# Antibody loops on the open face of a lipocalin-like β-sheet

The target is a lipocalin-like domain-containing protein from Flavobacteriaceae. The binder, an antibody Fv, covers a broad face built mostly from β-strands. Target residues Q36, W37 and K38 form one edge of the site, I61, T63, I67 and I71 supply a greasy middle, and I82, I83, Q84 and Y94 continue the surface. Acidic target residues, among them D64, E79, D81, E85 and E96, lie around these patches, so the site offers both hydrophobic area and negative charge.

In the starting model, the heavy chain's CDR-H2 lies across the strands, CDR-H3 reaches the area around target D64, and the light chain sits near target Y94 and E96. All structures and binding outcomes here were computed from predicted interfaces; none has been measured. Numbering runs sequentially along each chain.

Target sequence: MKKINLASLILISLMFINCSSDDDDDNQEAASIIGQWKLESKLFGGNQLTLDDCEQGEGVIFTDNFIANFIIVDIEGFEPDIIQEGFEDCDFRYAEYTYLLNETNKLLYRIVEGEGATAGVDDSITIFEIEILNNQSLRIKSIARSNQGTINDVEMNSVDIDASSRQTLIYTR

Starting design: VH: EVQLVQSGAEVKKPGESLKISCKGSGYDITDYPLGWVRQMPGKGLEWMGFILPFFSITNYAPSFQGQVTISADKSISTAYLQWSSLKASDTAMYYCARWNITPPGYGADSWGQGTLVTVSS VL: DIQMTQSPSSLSASVGDRVTITCRASQSRNNRLAWYQQKPGKAPKLLIYAASSLESGVPSRFSGSGSGTDFTLTISSLQPEDFATYYCQQSYRMRITFGQGTKVEIK

A model of the two together, with the target as the first chain:
């Protein structure tokens, strides 16, 4: 199966969590990553970065058909089809990825599938640890990357990202 | 039940302004992209652009950028399509539609009934 | 920009016929392809999403297939109510492109 874990992603929204205590504020219902998220902050190597005015308009959209669209500052400014109220002087673009989740290990795989000669052979995959996911917050930290093989080979082919170079993205909704 | 109810047909002259509406009910309009689609008489479907109210983002097809304004008022669950100066070539049926980001992902699963705009001298 | 070429532009068929409509995208790796049916004077209706997934309430005689650049809508046994125009639609980076349409006429 070339797209392993598609059934796992479908099951995430259907996963029965037997944790329904009304007496305990620490109990959390299973939250879905699906939906729209606004960037709140970034860390690099554990250090909080100051977002510039345009970066404050960044976000991400996760769909249930395994597509993520990141809304990011377009440094080159060549595709000005996005207009965001309050950020009219900023250039944004969508960066589209396939994504998969490993709920057991709290991992998010962000995948750029190979093209041309590398189609079906070598994907570019960034592995994030999901540090927080609830109804209001999503916190993900880059921990590894693979530039060969597909998602089926990711554990064998991935290379850890040094802790001083890890990016943490903190989103809200 | 998700419903998109559009404003009524319009007969206008070239150079006039126009703002047509699409009211969503049965869902929170901030949760989904809403798109406008033009269909000229006897022609196919043309995507004009999206509004994403959650981000206050609009994104336009290249041929419509600068030609129309897409907006929304979240407080009344309503999206708008607006012209500052209509042309005869704007004569068309205009649909609003909700593009789903849950099942059936990036398909327009709910459509308004359409607003016919006729622009003639 | 991704261009969509739909063929044929029209066809005539009899009730019970197998009908095949194709869409070709100018770029590969896009599996976000949808199919719509539109009857005269009505809004389009979603039939197929994600290339091959059947929308709820759509008869099983409709099916979608394809990958890469070539996609197909099949009606296994054409019914009188299937007289309509059919459109494919792709999405990429929050941009939408429709095919030009295929008009299906009942002989």
């Amino acid at each position: 199966m070339k797209k392993i874990n598609l059934a796992s992603l479908i099951l995430i929204s259907l996963m029965f969590i037997n944790c329904s205590s009304d007496d305990d504020d620490d109990n959390q219902e299973a939250a879905s990553i699906i939906g729209q998220w606004k960037l709140e902050s970034k860390l690099f190597g554990g250090n909080q970065l100051t977002l510039d005015d345009c970066e404050q308009g960044e976000g991400v959209i996760f769909t249930d058909n395994f597509i993520a669209n990141f809304i990011i500052v377009d440094i080159e400014g060549f595709e000005p089809d996005i207009i965001q109220e309050g950020f009219e002087d900023c250039d944004f673009r969508y960066a589209e990825y396939t994504y998969l989740l490993n709920e057991t290990n709290k991992l998010l795989y962000r995948i750029v599938e190979g093209e041309g000669a590398t189609a079906g052979v070598d994907d570019s995959i960034t592995i994030f640890e999901i540090e927080i996911l609830n109804n209001q917050s999503l916190r993900i930290k880059s921990i590894a990357r693979s530039n060969q093989g597909t998602i089926n080979d990711v554990e064998m082919n991935s290379v850890d990202i040094d802790a001083s170079s890890r990016q943490t993205l903190i989103y809200t909704r | 039940e998700v419903q998109l109810v559009q404003s009524g047909a319009e007969v206008k002259k070239p150079g006039e302004s126009l703002k047509i509406s699409c009211k969503g009910s049965g869902y929170d309009i901030t949760d989904y992209p809403l798109g406008w689609v033009r269909q000229m008489p006897g022609k196919g479907l043309e995507w004009m652009g999206f509004i994403l109210p959650f981000f206050s983002i609009t994104n336009y097809a290249p041929s419509f950028q600068g030609q129309v304004t897409i907006s929304a008022d979240k407080s009344i669950s309503t999206a708008y399509l607006q012209w500052s100066s209509l042309k005869a070539s704007d004569t068309a049926m205009y649909y609003c539609a909700r593009w789903n980001i849950t099942p059936p992902g990036y398909g327009a699963d709910s459509w308004g009934q359409g607003t016919l705009v006729t622009v003639s001298s | 920009d991704i261009q969509m070429t739909q063929s044929p532009s029209s066809l005539s068929a009899s009730v019970g016929d197998r009908v095949t409509i194709t869409c070709r995208a100018s770029q590969s790796r896009n599996n976000r392809l949808a199919w719509y049916q539109q009857k005269p004077g009505k809004a389009p209706k979603l039939l197929i999403y994600a290339a091959s997934s059947l929308e709820s309430g759509v008869p099983s005689r409709f099916s979608g297939s394809g990958s890469g650049t070539d996609f197909t809508l099949t009606i296994s046994s054409l019914q009188p109510e299937d007289f309509a125009t059919y459109y494919c639609q792709q999405s990429y980076r929050m941009r939408i492109t429709f095919g030009q349409g295929t008009k299906v006429e009942i002989k």

## H:Y32I

If H:Y32I went ahead, the working design was predicted to be matched as a binder, so it stayed as it was. H:Y32 is in CDR-H1, where it only grazed target Q36, and the isoleucine did the same. Swapping an aromatic ring for an aliphatic chain probably mattered little because neither side chain was much engaged.

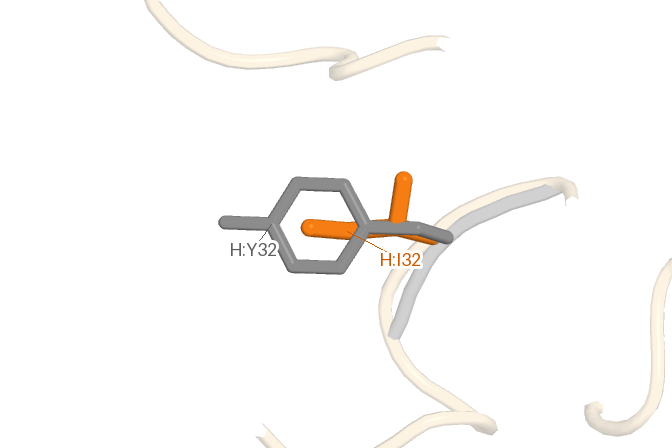
Close-up of H:Y32I, with the old side chain in gray and the new one in orange; no target residue (blue) is close enough to be drawn. In every panel, a dashed line is a polar contact in that particular model; only those that persist from model to model count as bonds in the text.

## H:F55Y

The H:F55Y variant was built from the unchanged working design, and was predicted to be a far weaker binder. It was not kept. H:F55, in CDR-H2, packed against target Q36, W37, K38, I61 and I71. No reliable placement emerged for the tyrosine version, so its contacts can't be read. One inference is that the added hydroxyl, a polar group, was poorly tolerated in this largely hydrophobic setting.

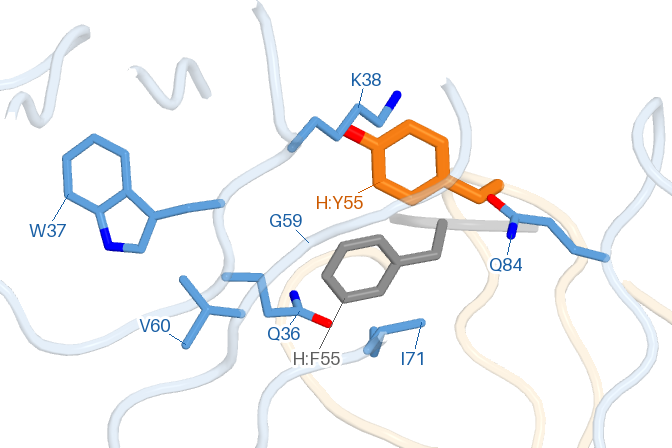
Close-up of H:F55Y, laid onto the earlier design's pose, with target Q36, W37, K38, G59, V60, I71 and Q84.

## H:T30Y

Here H:T30Y was examined, and predicted binding was essentially unaffected by it. The working design kept its threonine. This CDR-H1 residue made a hydrogen bond to target Q36 through its backbone, and the tyrosine preserved it. Since the contact doesn't depend on the side chain, a neutral result is unsurprising; the larger ring added no recorded contact.

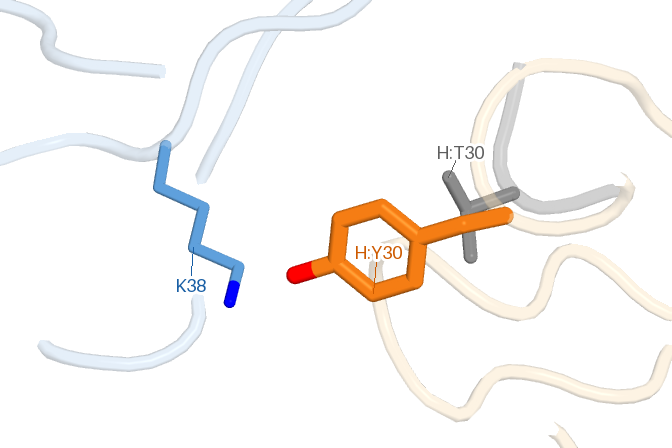
Close-up of H:T30Y, with target K38.

## H:F54D

H:F54D was predicted to be a strongly affinity-reducing change, and it was dropped. H:F54 sits beside H:F55 in CDR-H2. It packed on target Q36, W37, K38 and R173, and its backbone hydrogen-bonded to K38. With aspartate, the complex could not be modelled dependably. Two basic target residues are nearby, but a small charged group can't replace the hydrophobic, aromatic surface of phenylalanine, which is the likelier reason for the loss.

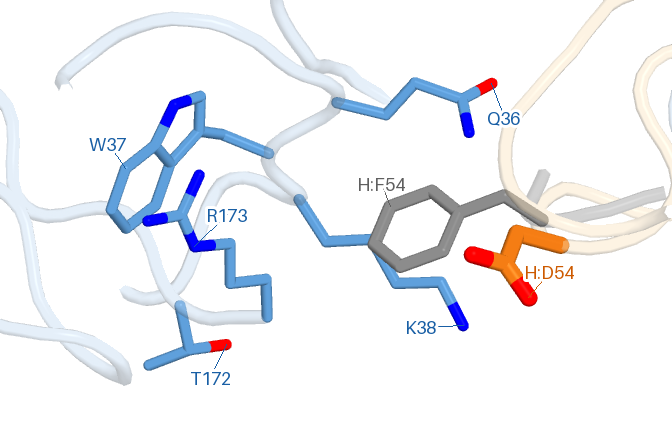
Close-up of H:F54D, laid onto the earlier design's pose, with target Q36, W37, K38, T172 and R173.

## H:N59K

For H:N59K, predicted binding was far lower, and the asparagine stayed. In CDR-H2, H:N59 packed on target I82 and Y94 and hydrogen-bonded to Y94. The lysine instead formed salt bridges with target E79 and D81 and packed on D81 and I82. H:L52 picked up packing on Y94, but the light chain lost ground: L:Y92 and the backbone of L:R93 let go of E96, and L:M94 no longer packed on I61. The new charge pairs probably did not repay those losses.

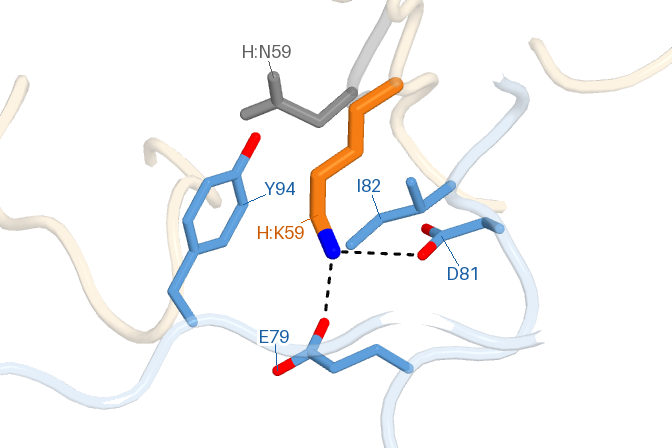
Close-up of H:N59K, with target E79, D81, I82 and Y94.

## H:F54I

When H:F54I was introduced, the complex was predicted to be far weaker, so the phenylalanine was retained. The original ring packed on target Q36, W37, K38 and R173, alongside the backbone hydrogen bond to K38. The isoleucine complex had no pose worth trusting. Isoleucine is hydrophobic too, so greasiness alone seems insufficient here; the flat aromatic ring was probably part of what counted.

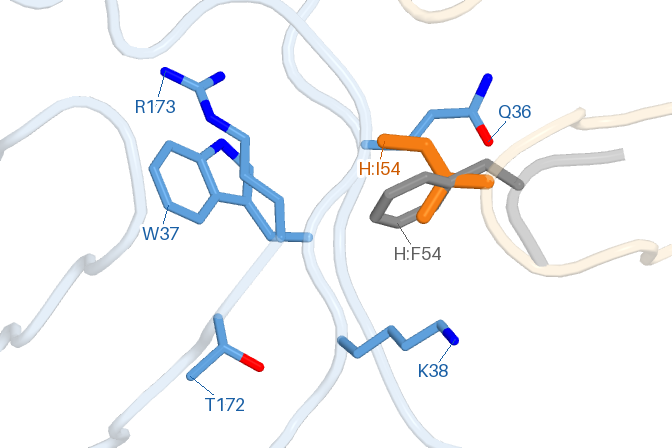
Close-up of H:F54I, with target Q36, W37, K38, T172 and R173.

## H:F55V

With H:F55V in place, the working design was predicted to outperform the variant by a wide margin, and it carried on unchanged. The phenylalanine had spanned target Q36, W37, K38, I61 and I71. Valine is much smaller, and the model could not settle on a binding arrangement for it. Lost hydrophobic area is a reasonable inference, though there are no dependable new contacts to confirm it.

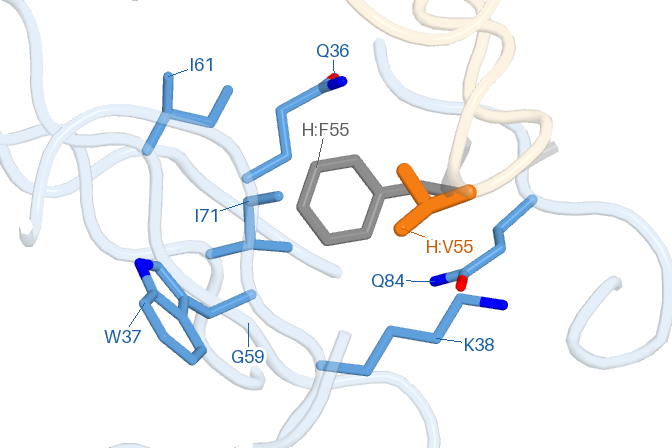
Close-up of H:F55V, laid onto the earlier design's pose, with target Q36, W37, K38, G59, I61, I71 and Q84.

## H:I57Q

The H:I57Q variant, again made from the starting sequence, was predicted to be a far weaker binder and was set aside. H:I57 lies further along CDR-H2, packed on target I71, I82 and Q84. The glutamine version gave no dependable complex. Placing a polar amide where an aliphatic side chain had met two target isoleucines probably cost hydrophobic contact.

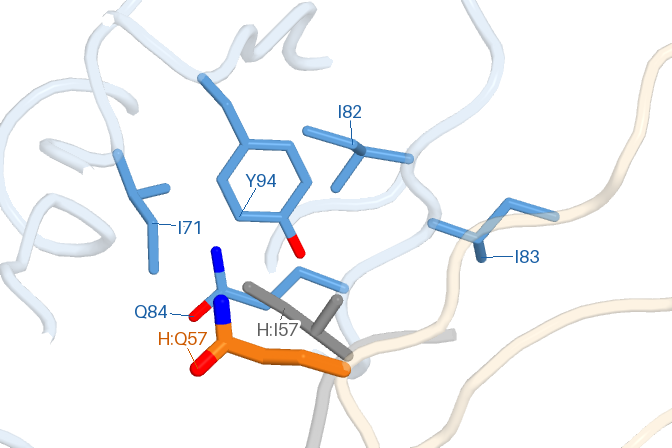
Close-up of H:I57Q, laid onto the earlier design's pose, with target I71, I82, I83, Q84 and Y94.

## H:F55I

Here H:F55I was examined, and predicted binding was severely diminished by it; H:F55 remained. The phenylalanine's packing on target Q36, W37, K38, I61 and I71 shrank to K38 alone. H:L52 gained packing on Q36, while neighboring H:F54 lost its contact with W37. Isoleucine keeps the hydrophobic character but not the aromatic ring, and it appears unable to cover the same area.

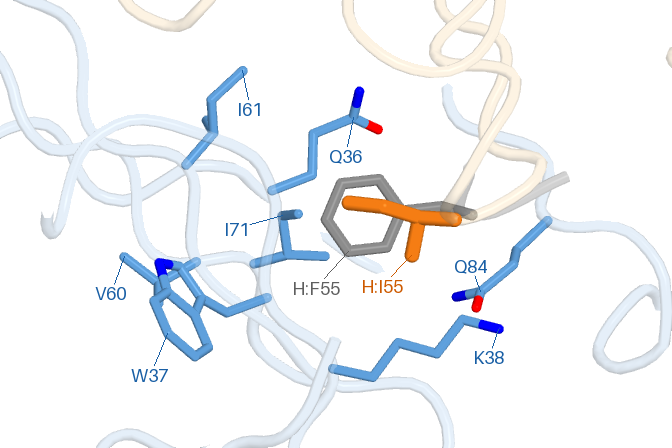
Close-up of H:F55I, with target Q36, W37, K38, V60, I61, I71 and Q84.

## H:P103H

H:P103H was predicted to be an affinity-enhancing change, and it was carried forward into the working design. H:P103, in CDR-H3, packed on target D64; the histidine made only marginal contact with that residue. The listed contacts therefore don't explain the gain. Histidine is polar and can carry positive charge, which could suit an acidic neighbor, but that remains a tentative inference.

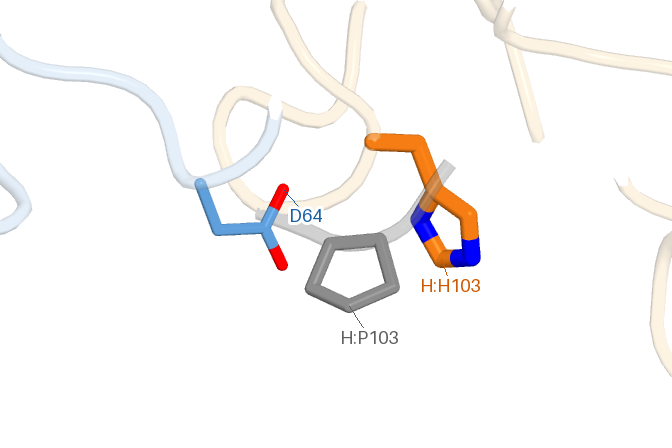
Close-up of H:P103H, with target D64.

## H:F54L

For H:F54L, now tested alongside H:H103, predicted binding was far lower, and the mutation was rejected. H:F54 still packed on target Q36, W37, K38 and R173 in the working design, with its backbone bonded to K38. The leucine variant yielded no trustworthy pose. Leucine is hydrophobic and fairly large, yet it lacks a ring, so the aromatic character of phenylalanine again looks important.

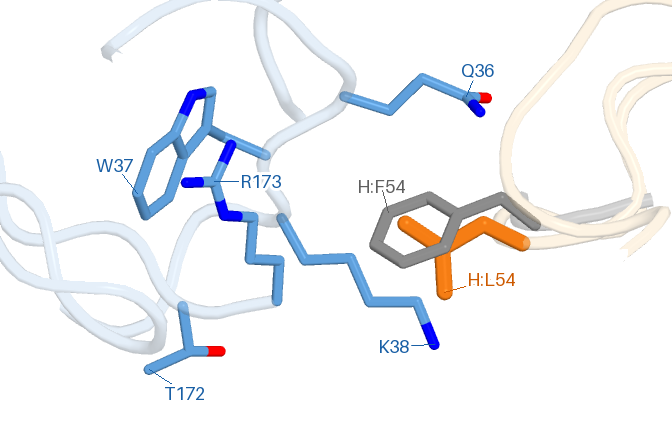
Close-up of H:F54L, with target Q36, W37, K38, T172 and R173.

## H:T102I

When H:T102I was introduced, the complex was predicted to be about as tight as before, and the working design kept H:T102. This CDR-H3 threonine had only slight contact with target I34 and D64. The isoleucine packed on I34 and gained a backbone-to-backbone hydrogen bond with D64. Those additions look favorable on paper, but the contacts don't show why they brought no predicted benefit.

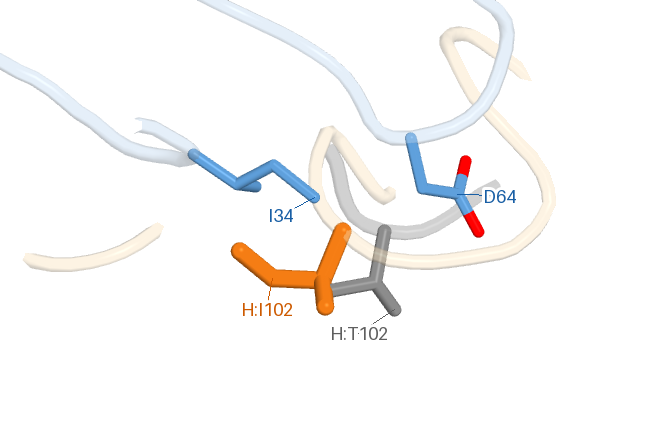
Close-up of H:T102I, with target I34 and D64.

## H:F54I, with H:H103 in place

If H:F54I went ahead in this updated background, the working design was predicted to be much the better binder, so H:F54 stayed. The same packing on target Q36, W37, K38 and R173 was at stake, and once more the isoleucine complex could not be placed with confidence. The change at H:103 evidently did not relax the apparent need for an aromatic ring at H:54.

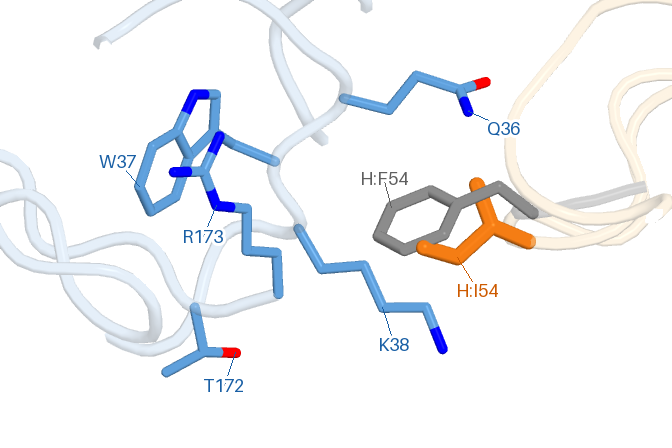
Close-up of H:F54I in the working design carrying H:H103, with target Q36, W37, K38, T172 and R173.

## L:R93N

The L:R93N variant was built from the design carrying H:H103, and was predicted to be the stronger binder. It became the new working design. L:R93, in CDR-L3, packed on target Y94 and used its backbone to hydrogen-bond to E96. The asparagine kept both contacts and added a side-chain hydrogen bond to the backbone of E96. Nearby, L:R95 gained a salt bridge with target E79. Asparagine's compact polar amide may suit this spot, with the extra charge pairing possibly helping too.

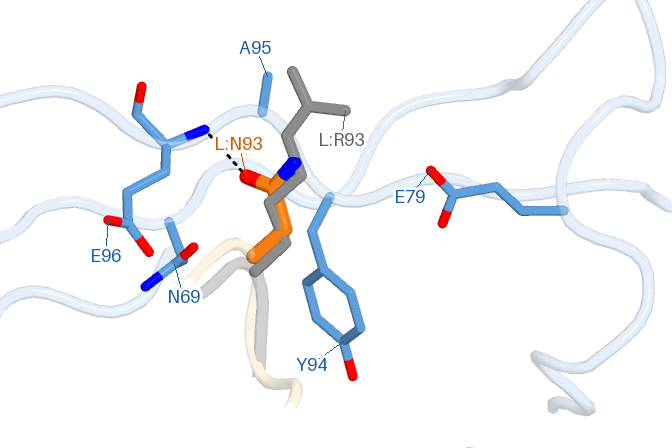
Close-up of L:R93N, with target N69, E79, Y94, A95 and E96.

## H:S56K

Here H:S56K was examined, and predicted binding was roughly unchanged by it, so the serine was kept. H:S56, in CDR-H2, shared a backbone-to-backbone hydrogen bond with target E85. The lysine preserved that bond and packed on E85 as well. Opposite charges should be compatible here, but no salt bridge was recorded, which may be why the longer side chain brought no clear advantage.

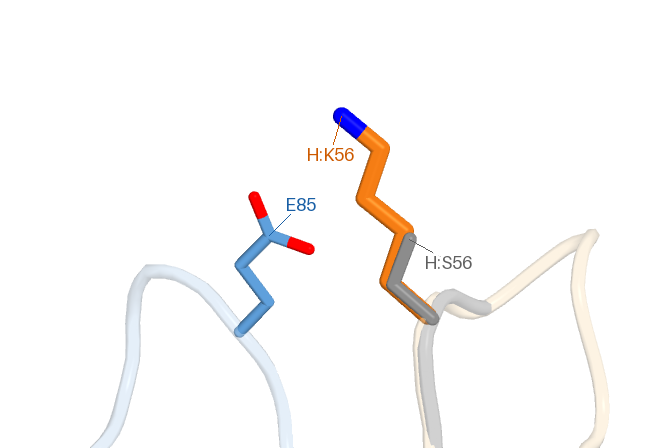
Close-up of H:S56K, with target E85.

## The overall best design

The best design carries H:P103H and L:R93N, and is predicted to bind far better than the starting antibody. Its modelled interface is confident.

Final design: VH: EVQLVQSGAEVKKPGESLKISCKGSGYDITDYPLGWVRQMPGKGLEWMGFILPFFSITNYAPSFQGQVTISADKSISTAYLQWSSLKASDTAMYYCARWNITHPGYGADSWGQGTLVTVSS VL: DIQMTQSPSSLSASVGDRVTITCRASQSRNNRLAWYQQKPGKAPKLLIYAASSLESGVPSRFSGSGSGTDFTLTISSLQPEDFATYYCQQSYNMRITFGQGTKVEIK

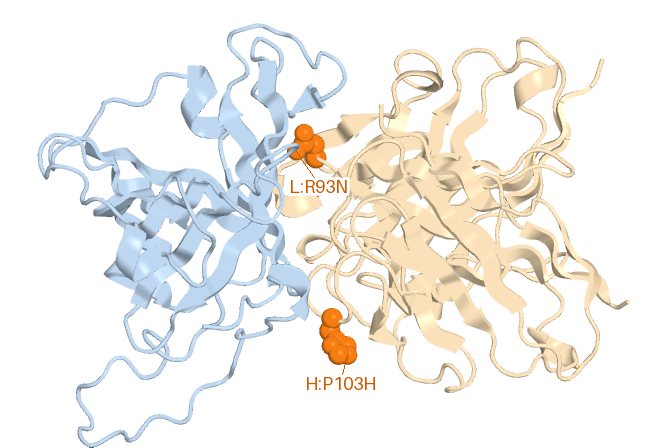
The whole final complex, with the target in pale blue, the binder in pale orange, and the side chains that differ from the start as orange spheres.

## What this target wants from a binder

The predictions favor a hydrophobic CDR-H2 laid across the target's strands. H:54 and H:55 carry much of the interface, and both call for phenylalanine: aspartate, isoleucine and leucine failed at H:54, as did tyrosine, valine and isoleucine at H:55. At H:57, an aliphatic side chain is favored over glutamine. At H:59, asparagine's contacts with target Y94 appear worth more than lysine's salt bridges with E79 and D81. Acidic surroundings alone, then, don't justify adding a positive charge.

Around the edges, the predictions favor histidine over proline at H:103, for reasons the contacts leave open, and asparagine over arginine at L:93, where a compact polar group can reach the backbone of target E96. H:30, H:32, H:56 and H:102 tolerated the substitutions tried, so they look like places to adjust other properties rather than seek affinity. Above all, avoid trimming the paired phenylalanines or putting polar groups in their place.